Engineer: The target is SirA, the sporulation inhibitor of replication protein from Bacillota: MKYMIYEYATGMEKLFEQYPHLKDYFDSLTLDNNYLIQLMECAYKNVDYLNDVIYSALSKRQEYHRIGHLHIFENQLTHEIIRLEVKKYAIEVESRDKNNIFFDILYHNLKSYVIINGNL

The starting minibinder is: MSRKLEMLFEEFVALVHLYVKLMREHERRKARGEEDLEELEEEIREVREEIKYVKDRIEEQLEREEQ

Modelled complex:
């Protein structure tokens, strides 16, 4: 499966604390229109900092490989390859399951985020 | 929460609703085959810039109130 993770900017976090139904609205938007994508980019945080966070967590693992903003982890037992790409305002993940080593790292480093499934 | 921050939040929400209305109008006019959409497209861009500005003001105000 392929999915996208978007982290909201700090100002949006505080706005959602005061208007919780607004978060539900934003999380429900279908990003199938360039104008909607541009709107949500106003709300999203730059996630480039996560490249070094992921690398620091996994750099000593033999299963892990990094090519620029692309992070790859191969499960030695199943030979499943998990791919994570840090795109300036989004994180793209390709994996068999949502629960993977990258998600554990992201969970501890992301504050306010939404996950949008891409391909099944 | 301060009155100023509350007003900024309300302005942000209002601008988002306006943006979505304009974007839906753009979709409707494009589906009807209308070709002269440049004024509407500029209006959408202008509202987006105002949303960015209000968001920046919210973040500045949050910083002041947390000191």
């Amino acid at each position: 499966m392929k999915y996208m993770i978007y982290e909201y900017a700090t100002g949006m976090e505080k706005l959602f604390e005061q208007y919780p139904h607004l978060k539900d609205y934003f999380d429900s938007l279908t990003l199938d229109n360039n104008y909607l994508i541009q709107l949500m980019e106003c709300a999203y945080k730059n996630v480039d900092y996560l490249n070094d966070v992921i690398y620091s967590a996994l750099s000593k693992r033999q299963e892990y490989h990094r090519i620029g903003h692309l992070h790859i982890f191969e499960n030695q037992l199943t030979h499943e390859i998990i791919r994570l790409e840090v795109k300036k305002y989004a994180i793209e993940v390709e994996s068999r399951d949502k629960n993977n080593i990258f998600f554990d790292i992201l969970y501890h480093n992301l504050k306010s985020y939404v996950i949008i499934n891409g391909n099944l | 929460m301060s009155r100023k921050l509350e007003m900024l939040f309300e302005e942000f929400v209002a601008l988002v609703h306006l943006y979505v209305k304009l974007m839906r109008e753009h979709e409707r006019r494009k589906a009807r085959g209308e070709e002269d959409l440049e004024e509407l497209e500029e209006e959408i861009r202008e509202v987006r810039e105002e949303i960015k500005y209000v968001k920046d003001r919210i973040e500045e105000q949050l910083e002041r109130e947390e000191q």

Analyst: All structures and effects on binding here are computed predictions, presumably reasonable guesses, but not measurements.

Engineer: Does changing the binder's F to M at position 9, with E to Q at position 66, hurt or help binding?

Analyst: It hurts, by prediction, so the starting design remains our template. In helix 1, F9 lies against the target's K14, L15 and Q18, and methionine keeps only K14 and L15. In helix 2, position 66 loses a faint contact with target K14. Neither substitution can be blamed alone.

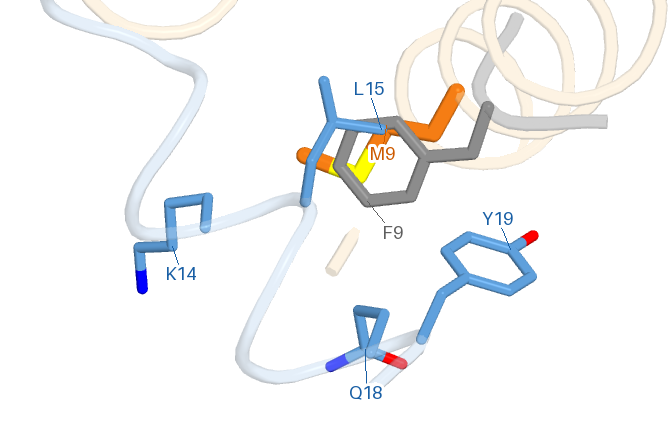
F to M at position 9 near target K14, L15 and Q18, with the old side chain gray, the new one orange and target residues blue. Throughout, dashed lines are the polar contacts of just the one model drawn; only those that persist from model to model count as bonds in the text.

Engineer: What is your verdict on F to Y at position 12 with K to R at position 52: a help, a hindrance or neither?

Analyst: A large predicted hindrance. F12 touches target M12 and L15, and K52 touches target C42, but the mutant cannot be placed reliably. A hydroxyl may be costly among those nonpolar side chains, though the arginine could also be responsible.

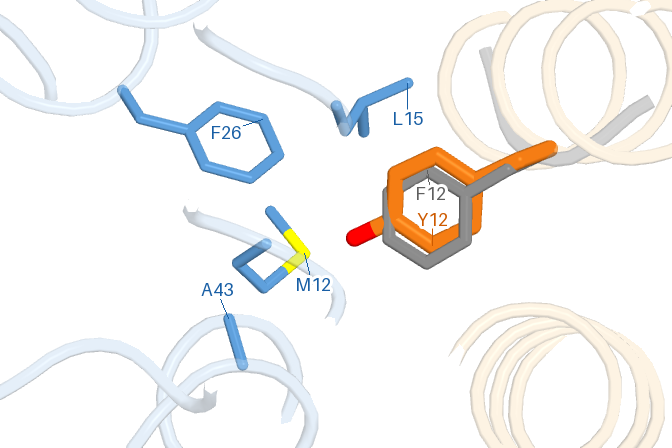
F to Y at position 12, overlaid on the template's pose, near target M12, L15, F26 and A43.

Engineer: If we introduce M to F at position 23 and L to A at position 62, should the binder improve?

Analyst: Yes, improvement is expected, and both enter the template. F23 keeps methionine's contacts with target Y35 and L36 and adds N33, although binder E27 loses its hydrogen bond to that asparagine. Position 62 moves from target K14 to T10. The flat ring may cover its patch better, but the credit cannot be divided.

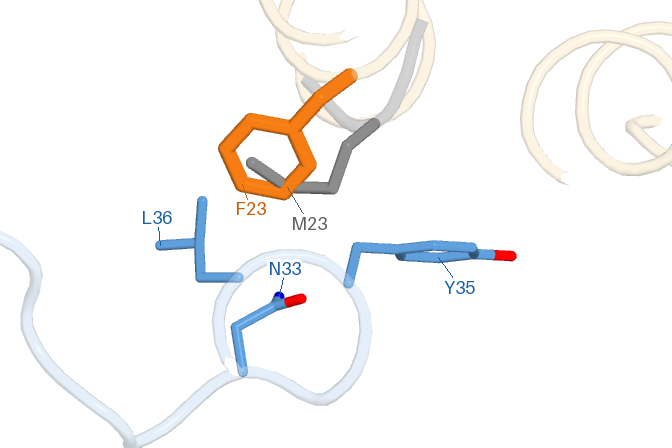
M to F at position 23 near target N33, Y35 and L36.

Engineer: Does the mutant with F to W at position 12 bind more tightly than the template?

Analyst: Yes, it is predicted to, and it becomes the template. W12 retains target M12, L15 and L22 and also reaches F16, F26 and A43. The larger ring probably fills this hydrophobic pocket more completely. Binder K55 also gains a hydrogen bond to the backbone of target E41.

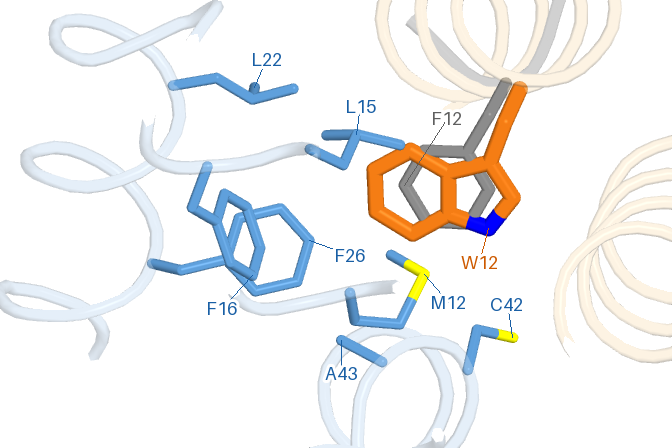
F to W at position 12 among target M12, L15, F16, L22, F26 and A43.

Engineer: Is binding impaired by E to W at position 10 with R to L at position 48?

Analyst: Yes, heavily impaired in the prediction. L48 still touches target Q38 and adds C42, but cannot make arginine's hydrogen bond to Q38. Position 10 only grazes target Y19 with either side chain. Binder K55 loses its new hydrogen bond too, yet these changes don't clearly explain so large a drop.

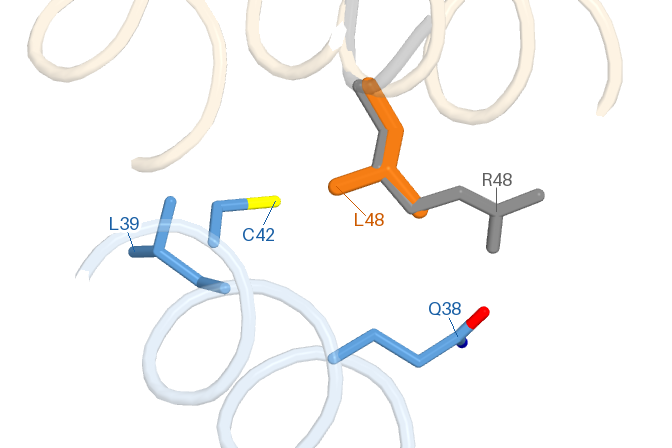
R to L at position 48 near target Q38, L39 and C42.

Engineer: Say whether F to A at position 23 with K to E at position 55 hurts or helps.

Analyst: It hurts predicted binding greatly. The binder shifts, and position 23 leaves target N33, Y35 and L36 for L15 and Y19. K55 hydrogen-bonds to the backbone of target E41 and Y44, whereas E55 merely brushes target Y25. Alanine lacks the ring and glutamate cannot donate to backbone carbonyls, so two anchors may be lost together.

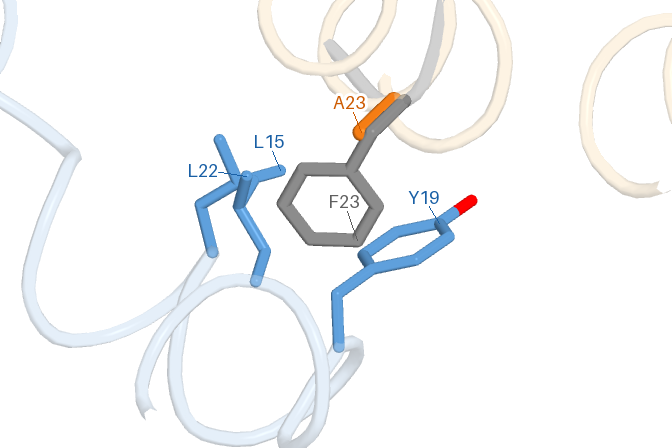
F to A at position 23, with the template overlaid on the mutant's pose, near target L15, Y19 and L22.

Engineer: And your verdict on F to E at position 23 with K to R at position 55?

Analyst: A severe hindrance, as modelled. No dependable pose emerges, so the new contacts are unknown. A charge probably suits target Y35 and L36 poorly, and arginine may not fit where lysine meets the target's backbone.

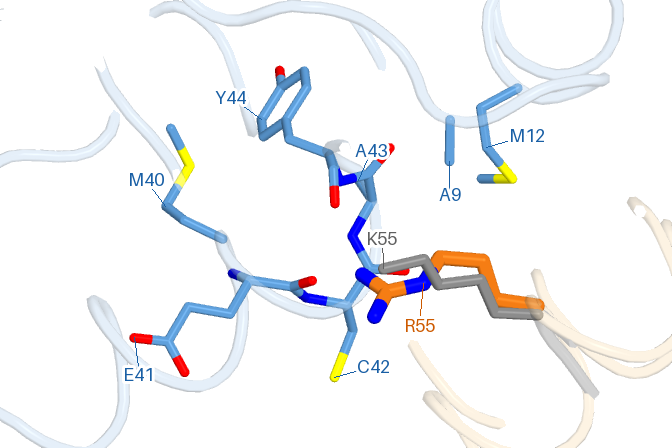
K to R at position 55, overlaid on the template's pose, near target A9, E41, C42 and Y44.

Engineer: Should we expect improvement from E to P at position 41 with E to Q at position 63?

Analyst: No, expect a steep decline. Binder E41 skims target Y35 and binder E63 rests on target T10, while the mutant has no trustworthy placement. Proline lacks the backbone hydrogen a helix needs and may disrupt helix 2, though its effect isn't isolated.

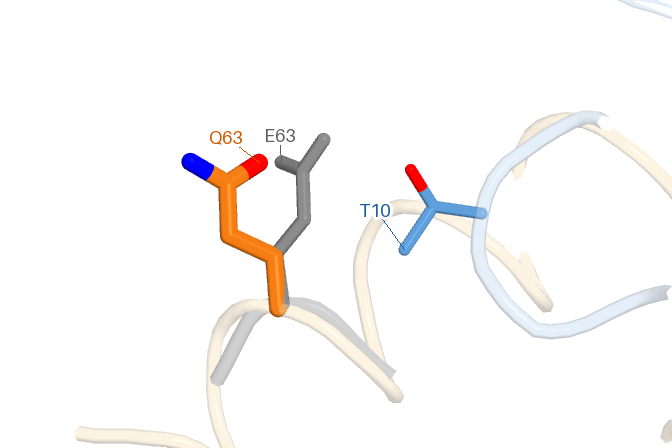
E to Q at position 63, overlaid on the template's pose, beside target T10.

Engineer: With Y to F at position 19 and V to K at position 20, does the mutant bind more tightly?

Analyst: Yes, tighter binding is predicted, and both are carried forward. F19 gives up the hydrogen bond to target Y35's backbone but stays against Y35 and L39, suggesting that the ring matters more than the hydroxyl. K20, like valine, lies on target Y25. Binder W12 gains a hydrogen bond to target C42's backbone while losing L22 and A43, and binder R48 forms a salt bridge with target E41. Either substitution could drive the gain.

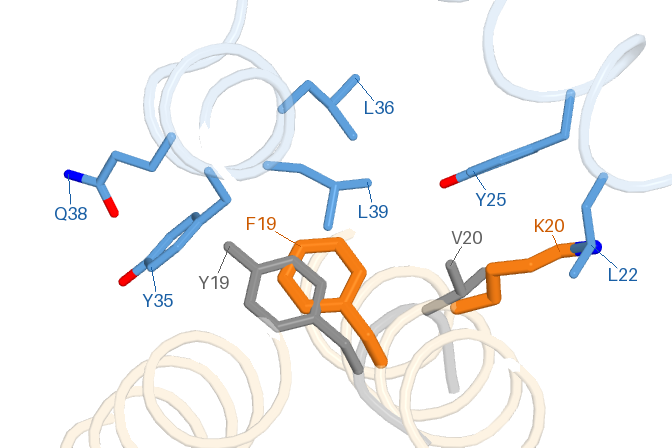
Y to F at position 19 and V to K at position 20 near target Y25, Y35 and L39.

Engineer: Is binding impaired by R to L at position 48 with Y to E at position 53?

Analyst: No, it's predicted to be preserved, and the template stays. L48 loses the salt bridge but lies against target Y35, Q38 and L39, which may compensate. Position 53 has no lasting target contact either way.

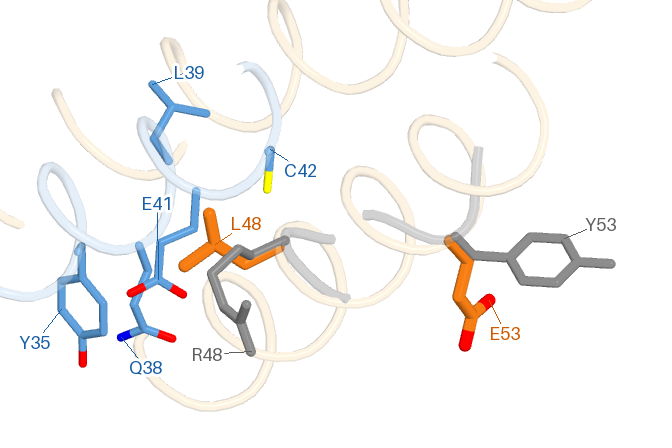
R to L at position 48 and Y to E at position 53, with target Y35, Q38, L39 and E41.

Engineer: Does A to E at position 62 hurt or help?

Analyst: It hurts in the prediction. E62 keeps target T10 and adds G11 and a salt bridge with K14. However, binder H17, I58 and E63 lose contact with target L22, M12 and T10, respectively. Accommodating the longer side chain may cost more than an exposed salt bridge returns.

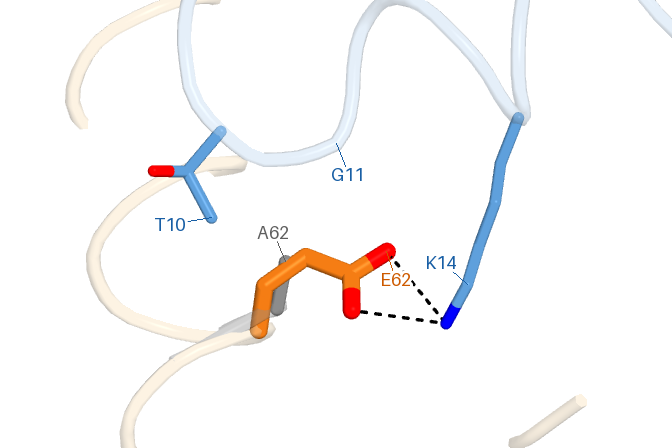
A to E at position 62 near target T10, G11 and K14.

Engineer: Is R to T at position 48 a help, a hindrance or neither?

Analyst: Neither, really, by prediction, so it isn't adopted. Threonine still touches target Q38 but has no salt bridge to target E41, which suggests that the bridge contributes little.

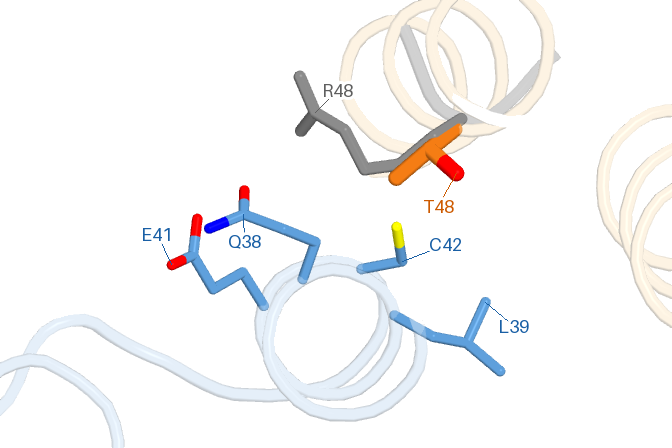
R to T at position 48 near target Q38 and E41.

Engineer: If we introduce F to W at position 9, should the binder improve?

Analyst: No, expect a decline. W9 keeps target L15 but trades K14 and Q18 for A9, G11, M12 and a hydrogen bond to T10's backbone. Meanwhile binder W12 loses target F16 and its bond to C42. The added bulk may unsettle that neighbouring anchor.

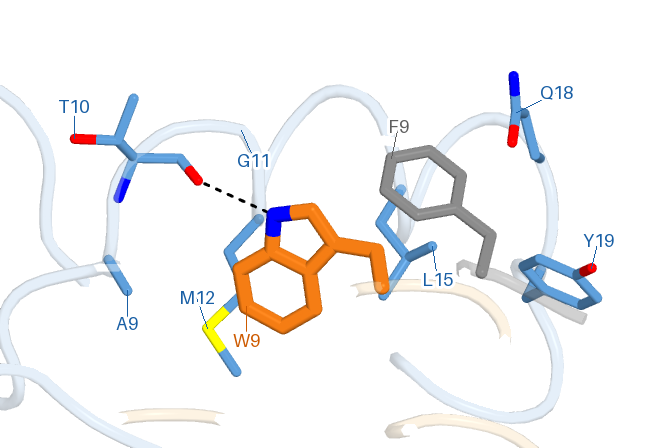
F to W at position 9 near target A9, T10, G11, M12 and L15.

Engineer: Does W to F at position 12 give tighter binding than the template?

Analyst: No, modelled binding is weaker. F12 touches target M12, L15, L22 and F26, but misses F16 and has no ring NH to donate to C42's backbone. This reversal supports the pocket's preference for tryptophan.

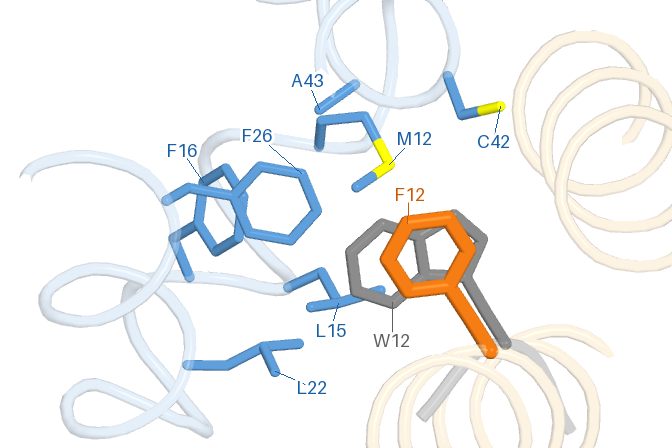
W to F at position 12 among target M12, L15, F16, L22, F26 and C42.

Engineer: Is binding impaired by I to V at both positions 44 and 58?

Analyst: No, it's expected to hold, though the template keeps its isoleucines. V44 still meets target Y35, and V58 keeps target G11 while losing M12. Both sites seem to tolerate a slightly smaller nonpolar side chain.

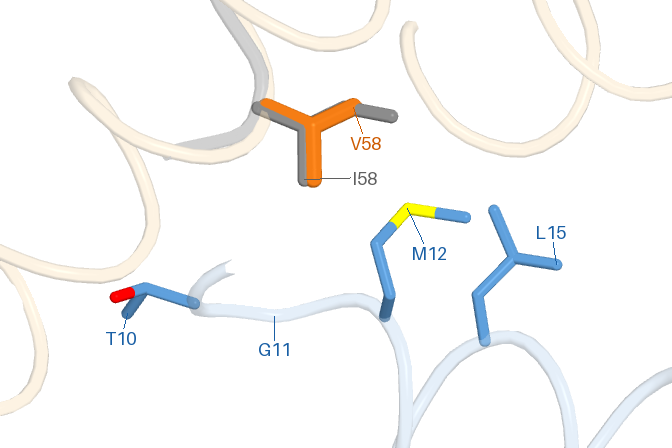
I to V at position 58 near target G11 and M12.

Engineer: Say whether K to A at position 20 with A to E at position 62 hurts or helps.

Analyst: It hurts badly, by prediction. K20 rests on target Y25 and A62 on target T10, but the mutant's position is uncertain. E62 alone does less harm, so removing lysine's long chain from target Y25 probably adds to the damage.

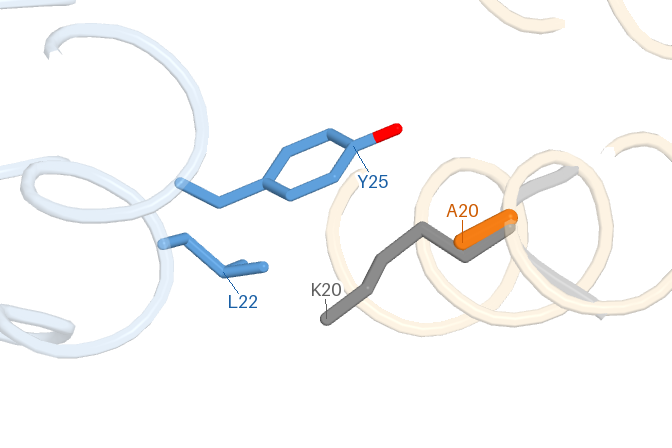
K to A at position 20, overlaid on the template's pose, near target L22 and Y25.

Engineer: What is your verdict on V to Y at position 16 with F to Y at position 19?

Analyst: A major predicted hindrance. V16 lightly touches target L22 and F26, whereas Y16 reaches target L29 and L39. Binder position 19 loses target L39 and only skims Y35 and Q38. Earlier templates accommodate tyrosine at 19, so crowding from position 16 is the likelier cause.

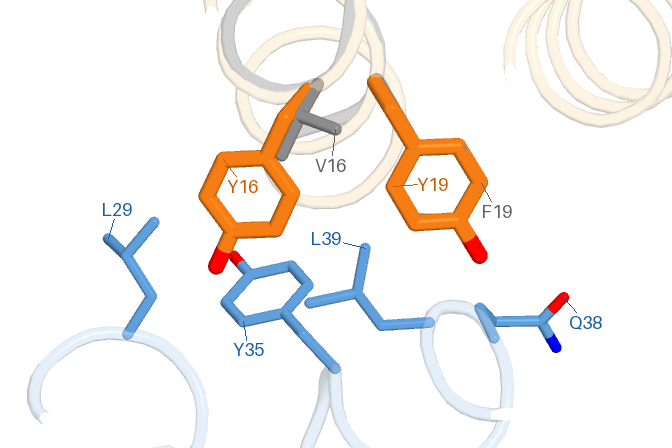
V to Y at position 16 and F to Y at position 19, with the template overlaid on the mutant's pose, near target L29, Y35, Q38 and L39.

Engineer: Should we expect improvement from F to S at position 9?

Analyst: No, expect no meaningful change, and F9 stays. Serine keeps target L15 while losing K14 and Q18. The ring seems dispensable here, so losing target Q18 is a poor explanation for the earlier methionine mutant's decline.

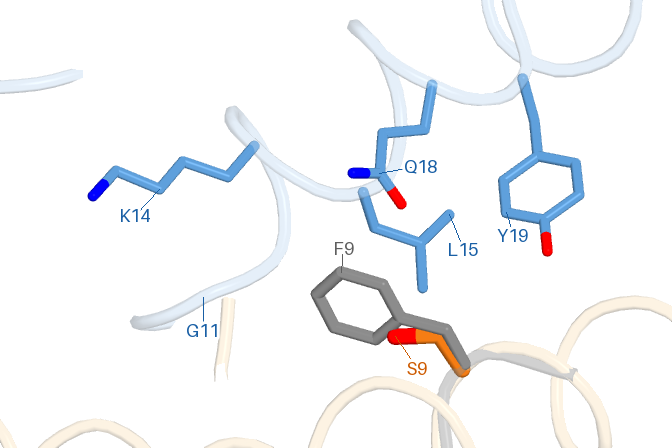
F to S at position 9 near target K14, L15 and Q18.

Engineer: Does R to L at position 48, on its own, tighten binding?

Analyst: No, predicted binding is essentially unchanged, and R48 stays. Leucine again exchanges the salt bridge to target E41 for contact with Y35 and L39, keeping Q38. That points to tryptophan at binder position 10 in the earlier steep decline, although the template differs.

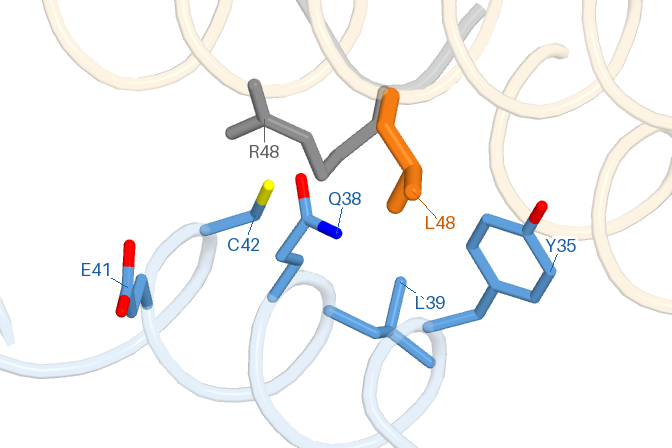
R to L at position 48 near target Y35, Q38, L39 and E41.

Engineer: Which design is best overall?

Analyst: It carries F to W at position 12, Y to F at position 19, V to K at position 20, M to F at position 23 and L to A at position 62. It is predicted to bind far better than the start, with a confidently modelled interface: MSRKLEMLFEEWVALVHLFKKLFREHERRKARGEEDLEELEEEIREVREEIKYVKDRIEEQAEREEQ

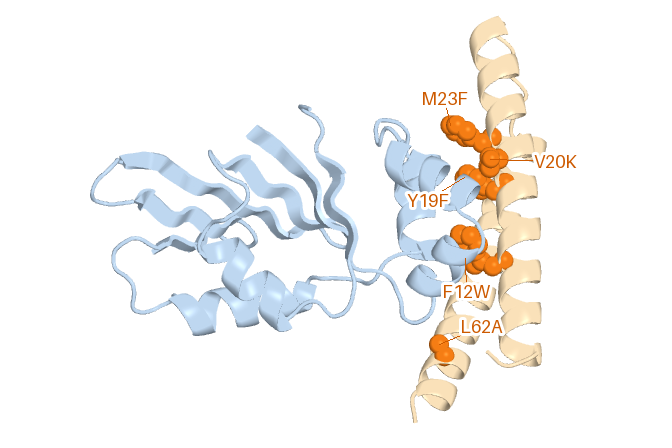
The final complex, with the target pale blue, the binder pale orange and side chains that differ from the start as orange spheres.

Engineer: What does SirA want from a binder?

Analyst: The predictions favor aromatic anchors on helix 1. The clearest is W12, in the pocket formed by target M12, L15, F16 and F26. Paired substitutions also support F19 and F23 around target Y35, L36 and L39, and a long side chain like K20 on target Y25. On helix 2, they favor K55 donating a hydrogen bond to the target's backbone and a small residue at 62 beside target T10.

Binder position 48 accepts arginine, leucine or threonine, 44 and 58 accept valine, and 9 accepts serine. The predictions disfavor tryptophan at 9 and glutamate at 62, despite their new contacts. Less certainly, because these come in pairs, they disfavor tryptophan at 10, tyrosine at 12 or 16, alanine or glutamate at 23, replacing K55, and proline within helix 2.